User: The target is a NUDIX domain-containing protein from Lactobacillaceae.

Target sequence: MKIFGSKNKGVNYHVRMGAYAVIFKNQYRNEIGLIRAQGQQYFLPGGGIEQGETAEATLIREMLEETGYSIKNYYPLCHAQRYFISTLPVKRPMLSDGYFFTSQLDQKIQKPTEKDNYFEWVNIKDCEKLLFHIHQYYAVQQALKETTTTHELK

Starting binder sequence: SFNLADLTPDQLKAFEGFFEFFFAIADKDPALYFTLFSSSPDKAEARDEAFSKIFKKFLEEEGSKYPVDPKELFKIAKKDLRISIKQQ

Folding the sequences together gives this model.
Amino acid sequence: MKIFGSKNKGVNYHVRMGAYAVIFKNQYRNEIGLIRAQGQQYFLPGGGIEQGETAEATLIREMLEETGYSIKNYYPLCHAQRYFISTLPVKRPMLSDGYFFTSQLDQKIQKPTEKDNYFEWVNIKDCEKLLFHIHQYYAVQQALKETTTTHELK
Amino acid sequence: SFNLADLTPDQLKAFEGFFEFFFAIADKDPALYFTLFSSSPDKAEARDEAFSKIFKKFLEEEGSKYPVDPKELFKIAKKDLRISIKQQ
Repeated sequence: MKIFGSKNKGVNYHVRMGAYAVIFKNQYRNEIGLIRAQGQQYFLPGGGIEQGETAEATLIREMLEETGYSIKNYYPLCHAQRYFISTLPVKRPMLSDGYFFTSQLDQKIQKPTEKDNYFEWVNIKDCEKLLFHIHQYYAVQQALKETTTTHELK
Repeated sequence: SFNLADLTPDQLKAFEGFFEFFFAIADKDPALYFTLFSSSPDKAEARDEAFSKIFKKFLEEEGSKYPVDPKELFKIAKKDLRISIKQQ
């Protein structure tokens, strides 16, 4: 498990567990699926694990909400954390506890139901500078280190 | 589009005061926290109701401290909470 940022002694960090997917457009892995939020912040698709949900169920739900697509071939990739100070809605000490998967889009099921968040294919070369969370970029790096296996798009 | 830099100093102080109050409540109640930060359409009514209750309580207990229009503060705070889900 990889940990980013520094935990300050005596500071209470609010833990948010999340499930996120690294999704390449095709087997060349030159384009990655990101969510553009308001304010030009970018994130991997996914979100917070709700009480009683598995990480896989969270991914399936969040993908429908954010993109309108079902997913297939979702495999555990890594577990990574980041200590940071959130800026929205206000500054708060946070621990983002991320469960990361590789996955593929399957079928369009519905229109996205989340407002003001947009799924975009992004050139992989821009991924590091765009992603808000460094541990999400770490997950992208782990996915790129995997050779073309049975869970990658051809 | 929403931008915190567009708030007056009084609005910014009220906004920060509200979310300090909000998290003092939400951090002590995990089920409430999950409801408030859920992106699920199935939970949208419960989320909006929970947010409104916290905001009403804030106005009753601390509203006189902030010389701002409470209807504008409610709109700003509700929109910002929704946007913040991705960062949190």

All structures here are computed, and the binding outcomes are drawn from them rather than measured. What happens when the minibinder takes F34E and D42R?

Expert: This variant is predicted to bind far better. In binder helix 2, Phe34 rests against target Glu50 and Gln51; Glu34 hydrogen-bonds to the Gln51 backbone, though it lies near the like charge of Glu50. In helix 3, Asp42 has no steady partner, whereas Arg42 forms salt bridges with target Glu50 and Glu65, despite nearby Arg61. A positive charge plausibly suits this acidic patch, but the pair does not separate the two contributions. Both mutations carry forward.

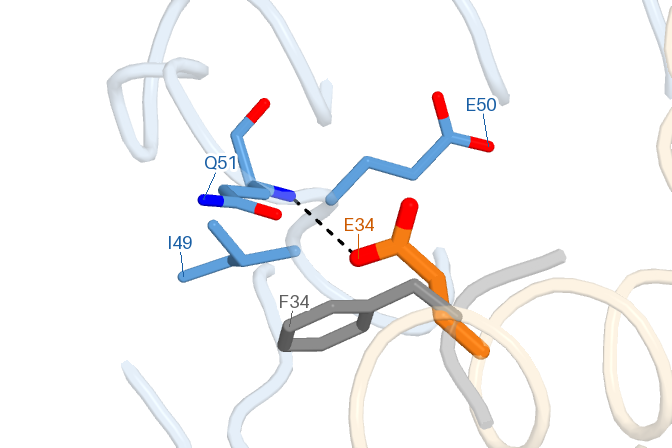
F34E is shown with the old side chain in gray, the new one in orange, and target Ile49, Glu50 and Gln51 in blue. In every panel, a dashed line is a polar contact in that particular model; only those that persist from model to model count as bonds in the text.

User: What about adding L81Y and K86I?

Expert: The modelled interface deteriorates, so neither helix 4 mutation is kept. Binder Lys86 forms a salt bridge with target Glu66 and a hydrogen bond to the Gly46 backbone. Ile86 still touches target Ala37 and Phe43 but can make neither polar bond, which is the likely cost. Tyr81 offers little in return, only grazing target Pro89 where Leu81 has no lasting contact.

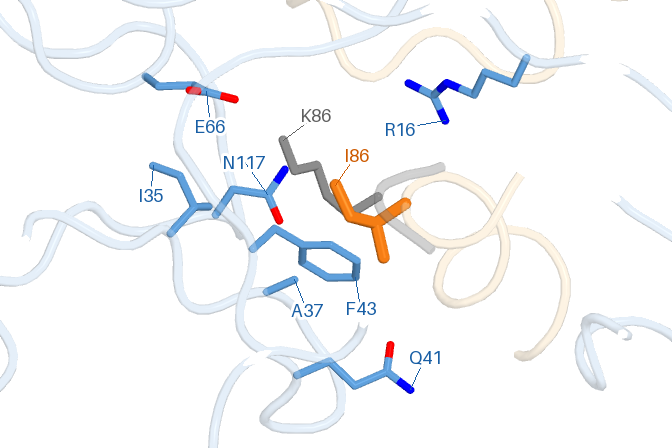
K86I is shown among target residues including Ala37, Phe43, Glu66 and Asn117.

User: How does E34N fare on its own?

Expert: It underperforms the best design so far in silico. Binder Asn34 gains a hydrogen bond to target Arg16 but gives up the contact with Glu50 and the bond to the Gln51 backbone. Those interactions seem to be worth more than relief from the neighboring negative charge, and Glu34 stays.

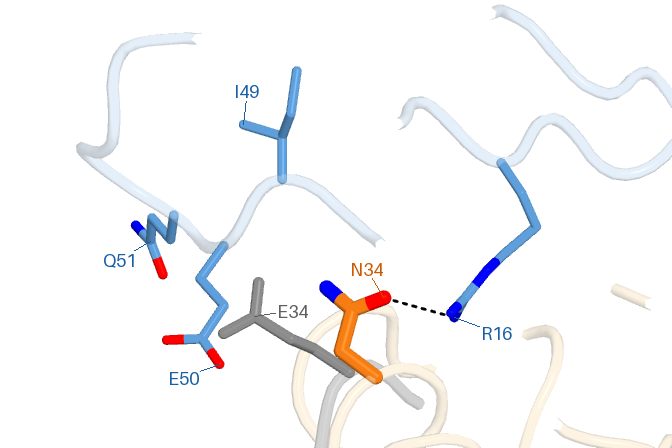
E34N appears with target Arg16, Ile49, Glu50 and Gln51.

User: And Q87T, in helix 4?

Expert: Predicted binding is about the same. Binder Gln87 hydrogen-bonds to target Ser86 and the backbones of Thr87 and Leu88, and through its own backbone to His133. The shorter threonine keeps only the packing against target Phe132. This suggests that those hydrogen bonds add little net stability, perhaps because water can satisfy the same groups. Gln87 is retained.

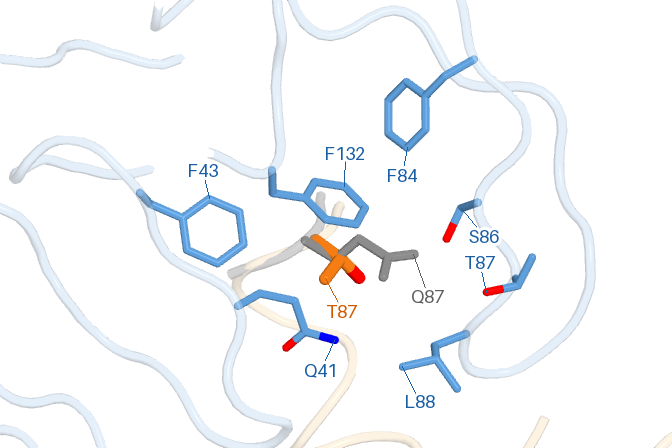
Q87T is shown near target Ser86, Thr87, Leu88 and Phe132.

User: What does D80A do?

Expert: The modelled interface improves greatly, and this becomes the best design so far. Both Asp80 and Ala80, in binder helix 4, lie against target Pro89, so the likely benefit is removing a charge that is costly to bury beside a nonpolar ring. Binder Phe2 and Leu4 also settle onto target Leu88, while binder Gln87 trades its bonds to target Ser86, Thr87 and Leu88 for one to Gln41.

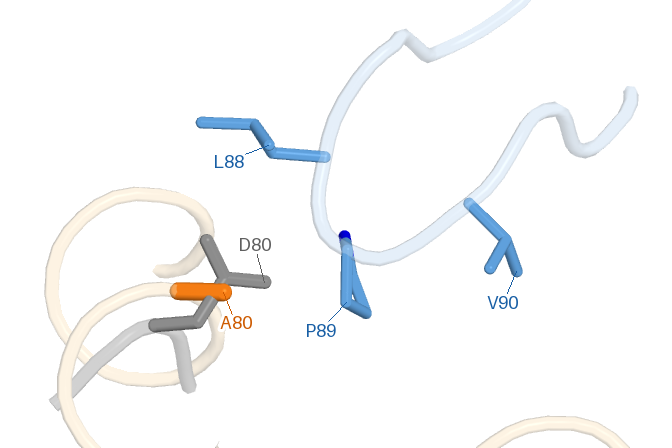
D80A is shown beside target Leu88, Pro89 and Val90.

User: With Ala80 in place, what is the effect of F23Q?

Expert: It is predicted to destabilize the complex severely. Phe23, in binder helix 1, covers target Pro89, Val90 and Arg92, while Gln23 merely brushes the last two. A flexible polar amide probably cannot replace the broad aromatic face. Binder Glu34 also loses its hold on target Glu50 and Gln51, and new contacts from binder Tyr33 and Phe37 do not compensate. Phe23 stays.

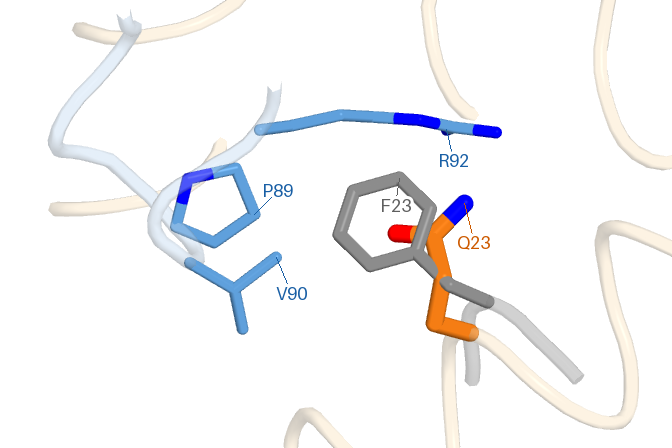
F23Q appears with target Pro89, Val90 and Arg92.

User: How about Y33N together with R82Y?

Expert: The variant performs about equally in silico and is not adopted. In binder helix 2, Tyr33 leans on target His14, whereas Asn33 hydrogen-bonds to Arg16. In helix 4, the salt bridge from Arg82 to target Asp116 gives way to a hydrogen bond from Tyr82 to the Lys115 backbone. Either both positions are tolerant or the two effects cancel.

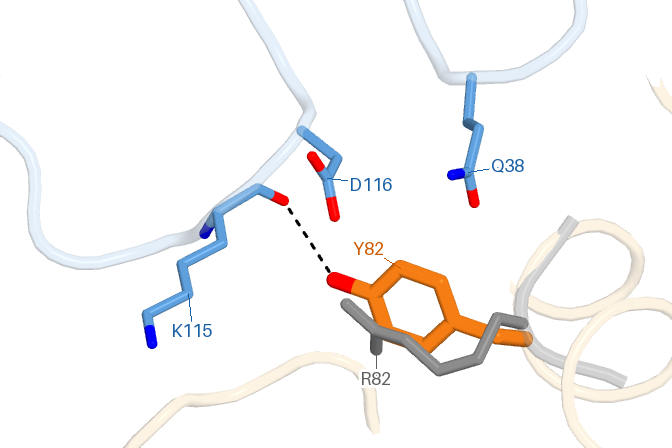
R82Y is shown with target Gln38, Lys115 and Asp116.

User: What about R82K alone?

Expert: The modelled interface holds roughly level, and Arg82 remains. Binder Lys82 keeps the positive charge but loses the salt bridge to target Asp116 and only skims Gln38. That bridge appears dispensable, as does the contact between binder Lys86 and target Asn117, which also disappears.

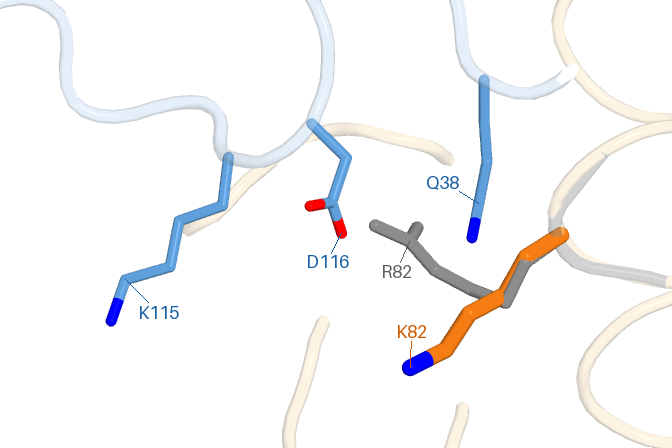
R82K is drawn beside target Gln38, Lys115 and Asp116.

User: What comes of S40Y with Q87W?

Expert: This pair is predicted to bind far worse and is dropped. Binder loop residue Ser40 hydrogen-bonds to target Glu65; Tyr40 instead presses against Arg61 and Glu65, and binder Arg42 loses its bridge to target Glu50. Trp87 preserves the glutamine's contacts and adds packing against target Thr87 and Leu88. A bulky ring may be disturbing the charged network around the loop, though the tryptophan could share the blame.

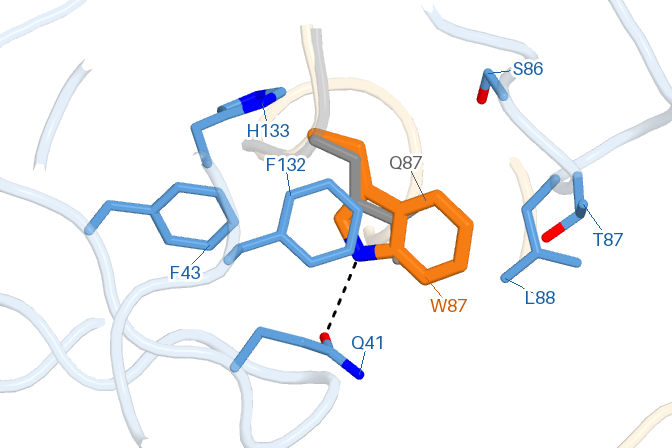
Q87W is shown among target residues including Gln41, Thr87, Leu88, Phe132 and His133.

User: And S38H with Q88Y?

Expert: The variant underperforms in silico, so both are left behind. Binder Ser38 hardly reaches target Glu50, while His38 hydrogen-bonds to it, but binder Glu34 stops packing there and Ser39 lets go of target Glu114. At the binder's tip, Tyr88 keeps target Met94 and gains Ser86, yet lacks Gln88's contact with Arg16 and backbone bond to Ser96. Either larger side chain might displace more useful interactions than it adds.

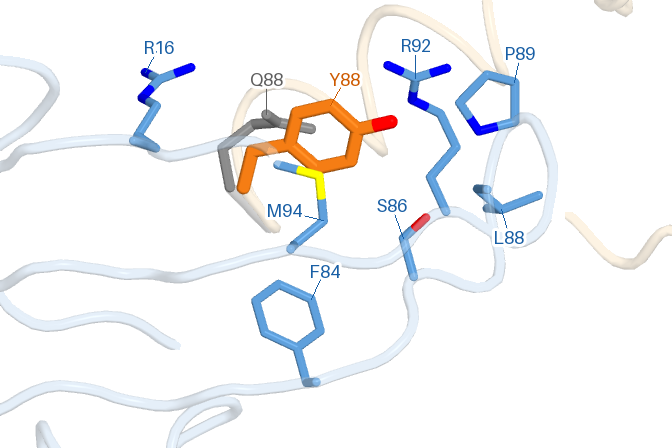
Q88Y appears with target residues including Arg16, Ser86 and Met94.

User: What does Y33T change?

Expert: Predicted binding is essentially unchanged. Binder Thr33 has no steady target contact, so the packing of Tyr33 against target His14 seems to contribute little. That agrees with the level result of the variant containing Y33N. The best design so far keeps Tyr33.

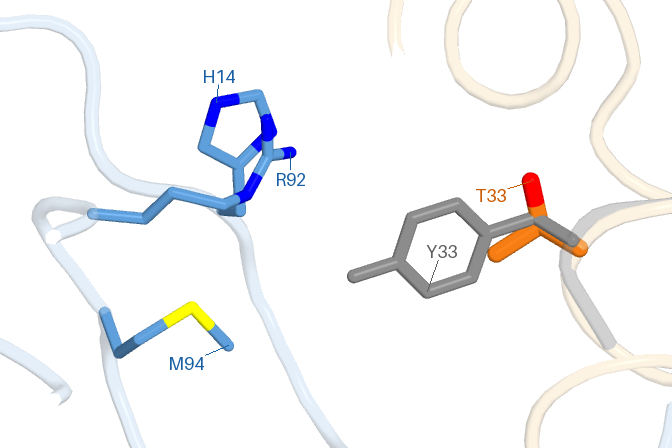
Y33T is shown with target His14, Arg92 and Met94.

User: How does S39K do?

Expert: It is predicted to bind worse, and Ser39 stays. This binder loop serine hydrogen-bonds to target Glu114. Lys39 forms salt bridges with target Glu62, Glu66 and Glu114 and bonds to the Gly46 backbone, so the contacts alone do not explain the result. One possibility is that it competes with binder Lys86, which already engages Glu66 and Gly46.

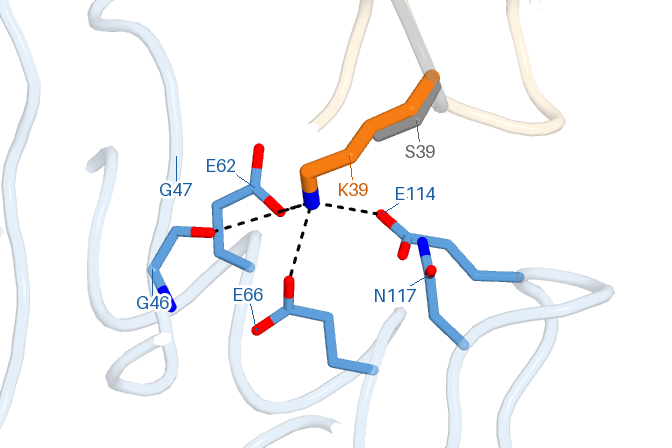
S39K is shown near target Gly46, Glu62, Glu66 and Glu114.

User: What if S39K is combined with R42D?

Expert: The modelled interface deteriorates sharply against the best design so far, and neither mutation is kept. Binder Lys39 again replaces the serine's hydrogen bond with bridges to target Glu62 and Glu66, while Asp42 loses the arginine's bridges to Glu50 and Glu65. Since S39K alone costs less, the comparison points to a real contribution from Arg42, probably through charge complementarity.

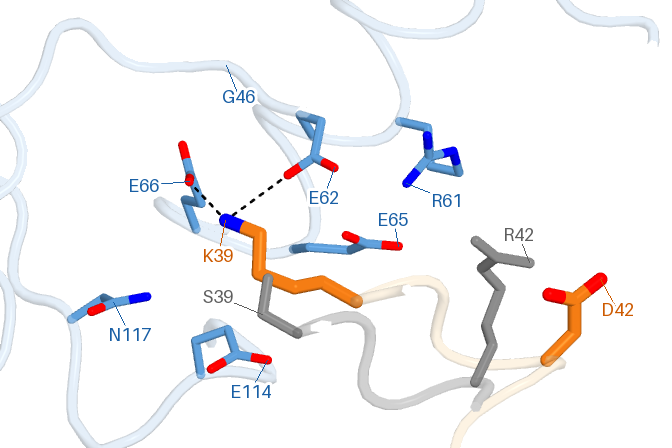
S39K and R42D appear with target residues including Arg61, Glu62, Glu65, Glu66 and Glu114.

User: What about F19Y and D27H, both in helix 1?

Expert: Together they are predicted to destabilize the complex and are not carried forward. Binder Tyr19 touches target Pro89 and Val90 just as Phe19 does, but His27 loses the salt bridge that Asp27 makes with target Arg92. The missing bridge is the more visible explanation, although a hydroxyl beside a nonpolar patch could also carry a cost.

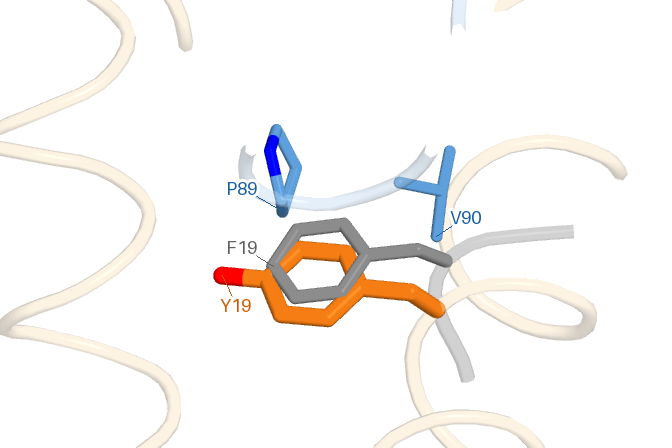
F19Y is shown beside target Pro89 and Val90.

User: How does K43R compare?

Expert: It comes out about even in silico, so Lys43 remains. Either side chain reaches from binder helix 3 to form a salt bridge with target Glu50, suggesting that the shape of the positive group matters little here.

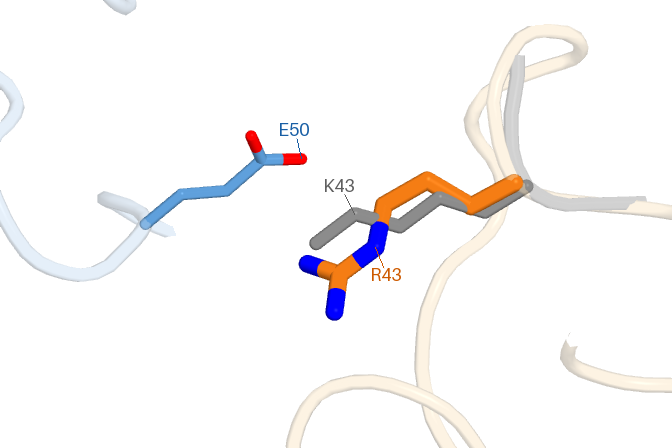
K43R is drawn with target Glu50.

User: And F15A with R42A?

Expert: This variant is predicted to bind far worse and is set aside. In binder helix 1, Phe15 touches target Pro89, while Arg42 in helix 3 pairs with target Glu50 and Glu65. Neither alanine holds a steady contact. The loss fits the earlier evidence for Arg42, but the share due to Phe15 cannot be separated.

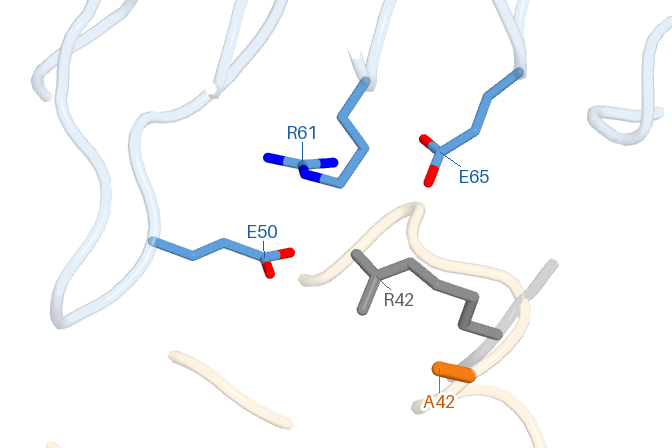
R42A is shown with target Glu50, Arg61 and Glu65.

User: Which design is best overall?

Expert: It is the one carrying F34E, D42R and D80A, which is predicted to bind far better than the start.

Final binder sequence: SFNLADLTPDQLKAFEGFFEFFFAIADKDPALYETLFSSSPRKAEARDEAFSKIFKKFLEEEGSKYPVDPKELFKIAKKALRISIKQQ

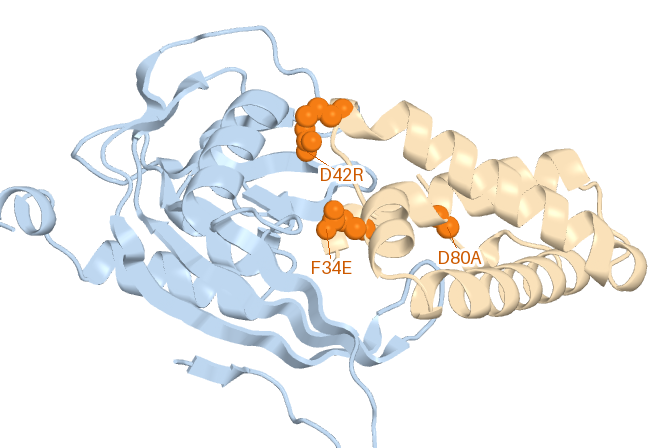
The whole final complex shows the target in pale blue and the binder in pale orange, with side chains that differ from the start as orange spheres.

User: What does this target want from a binder?

Expert: The predictions favor nonpolar cover for the target loop of Leu88, Pro89 and Val90. The clearest evidence is for an aromatic Phe23 and a small, uncharged Ala80 on the binder, with Phe2, Leu4, Phe15 and Phe19 completing the patch.

They also favor well-placed charges: binder Arg42 facing target Glu50 and Glu65, and lysine or arginine at position 43. Binder Lys86 against target Glu66 and binder Asp27 against target Arg92 look useful too, though that evidence comes from paired mutations. At binder position 34, glutamate reaching the target's Gln51 backbone is preferred to asparagine. Binder positions 33 and 82 tolerate change, and 87 accepts threonine.

The predictions argue against polar or charged replacements facing the nonpolar loop, against lysine in place of binder Ser39 and, less certainly, against bulky rings at binder positions 38, 40, 87 and 88. Even beside the target's acidic patch, they favor a positive charge only where it fits the existing network.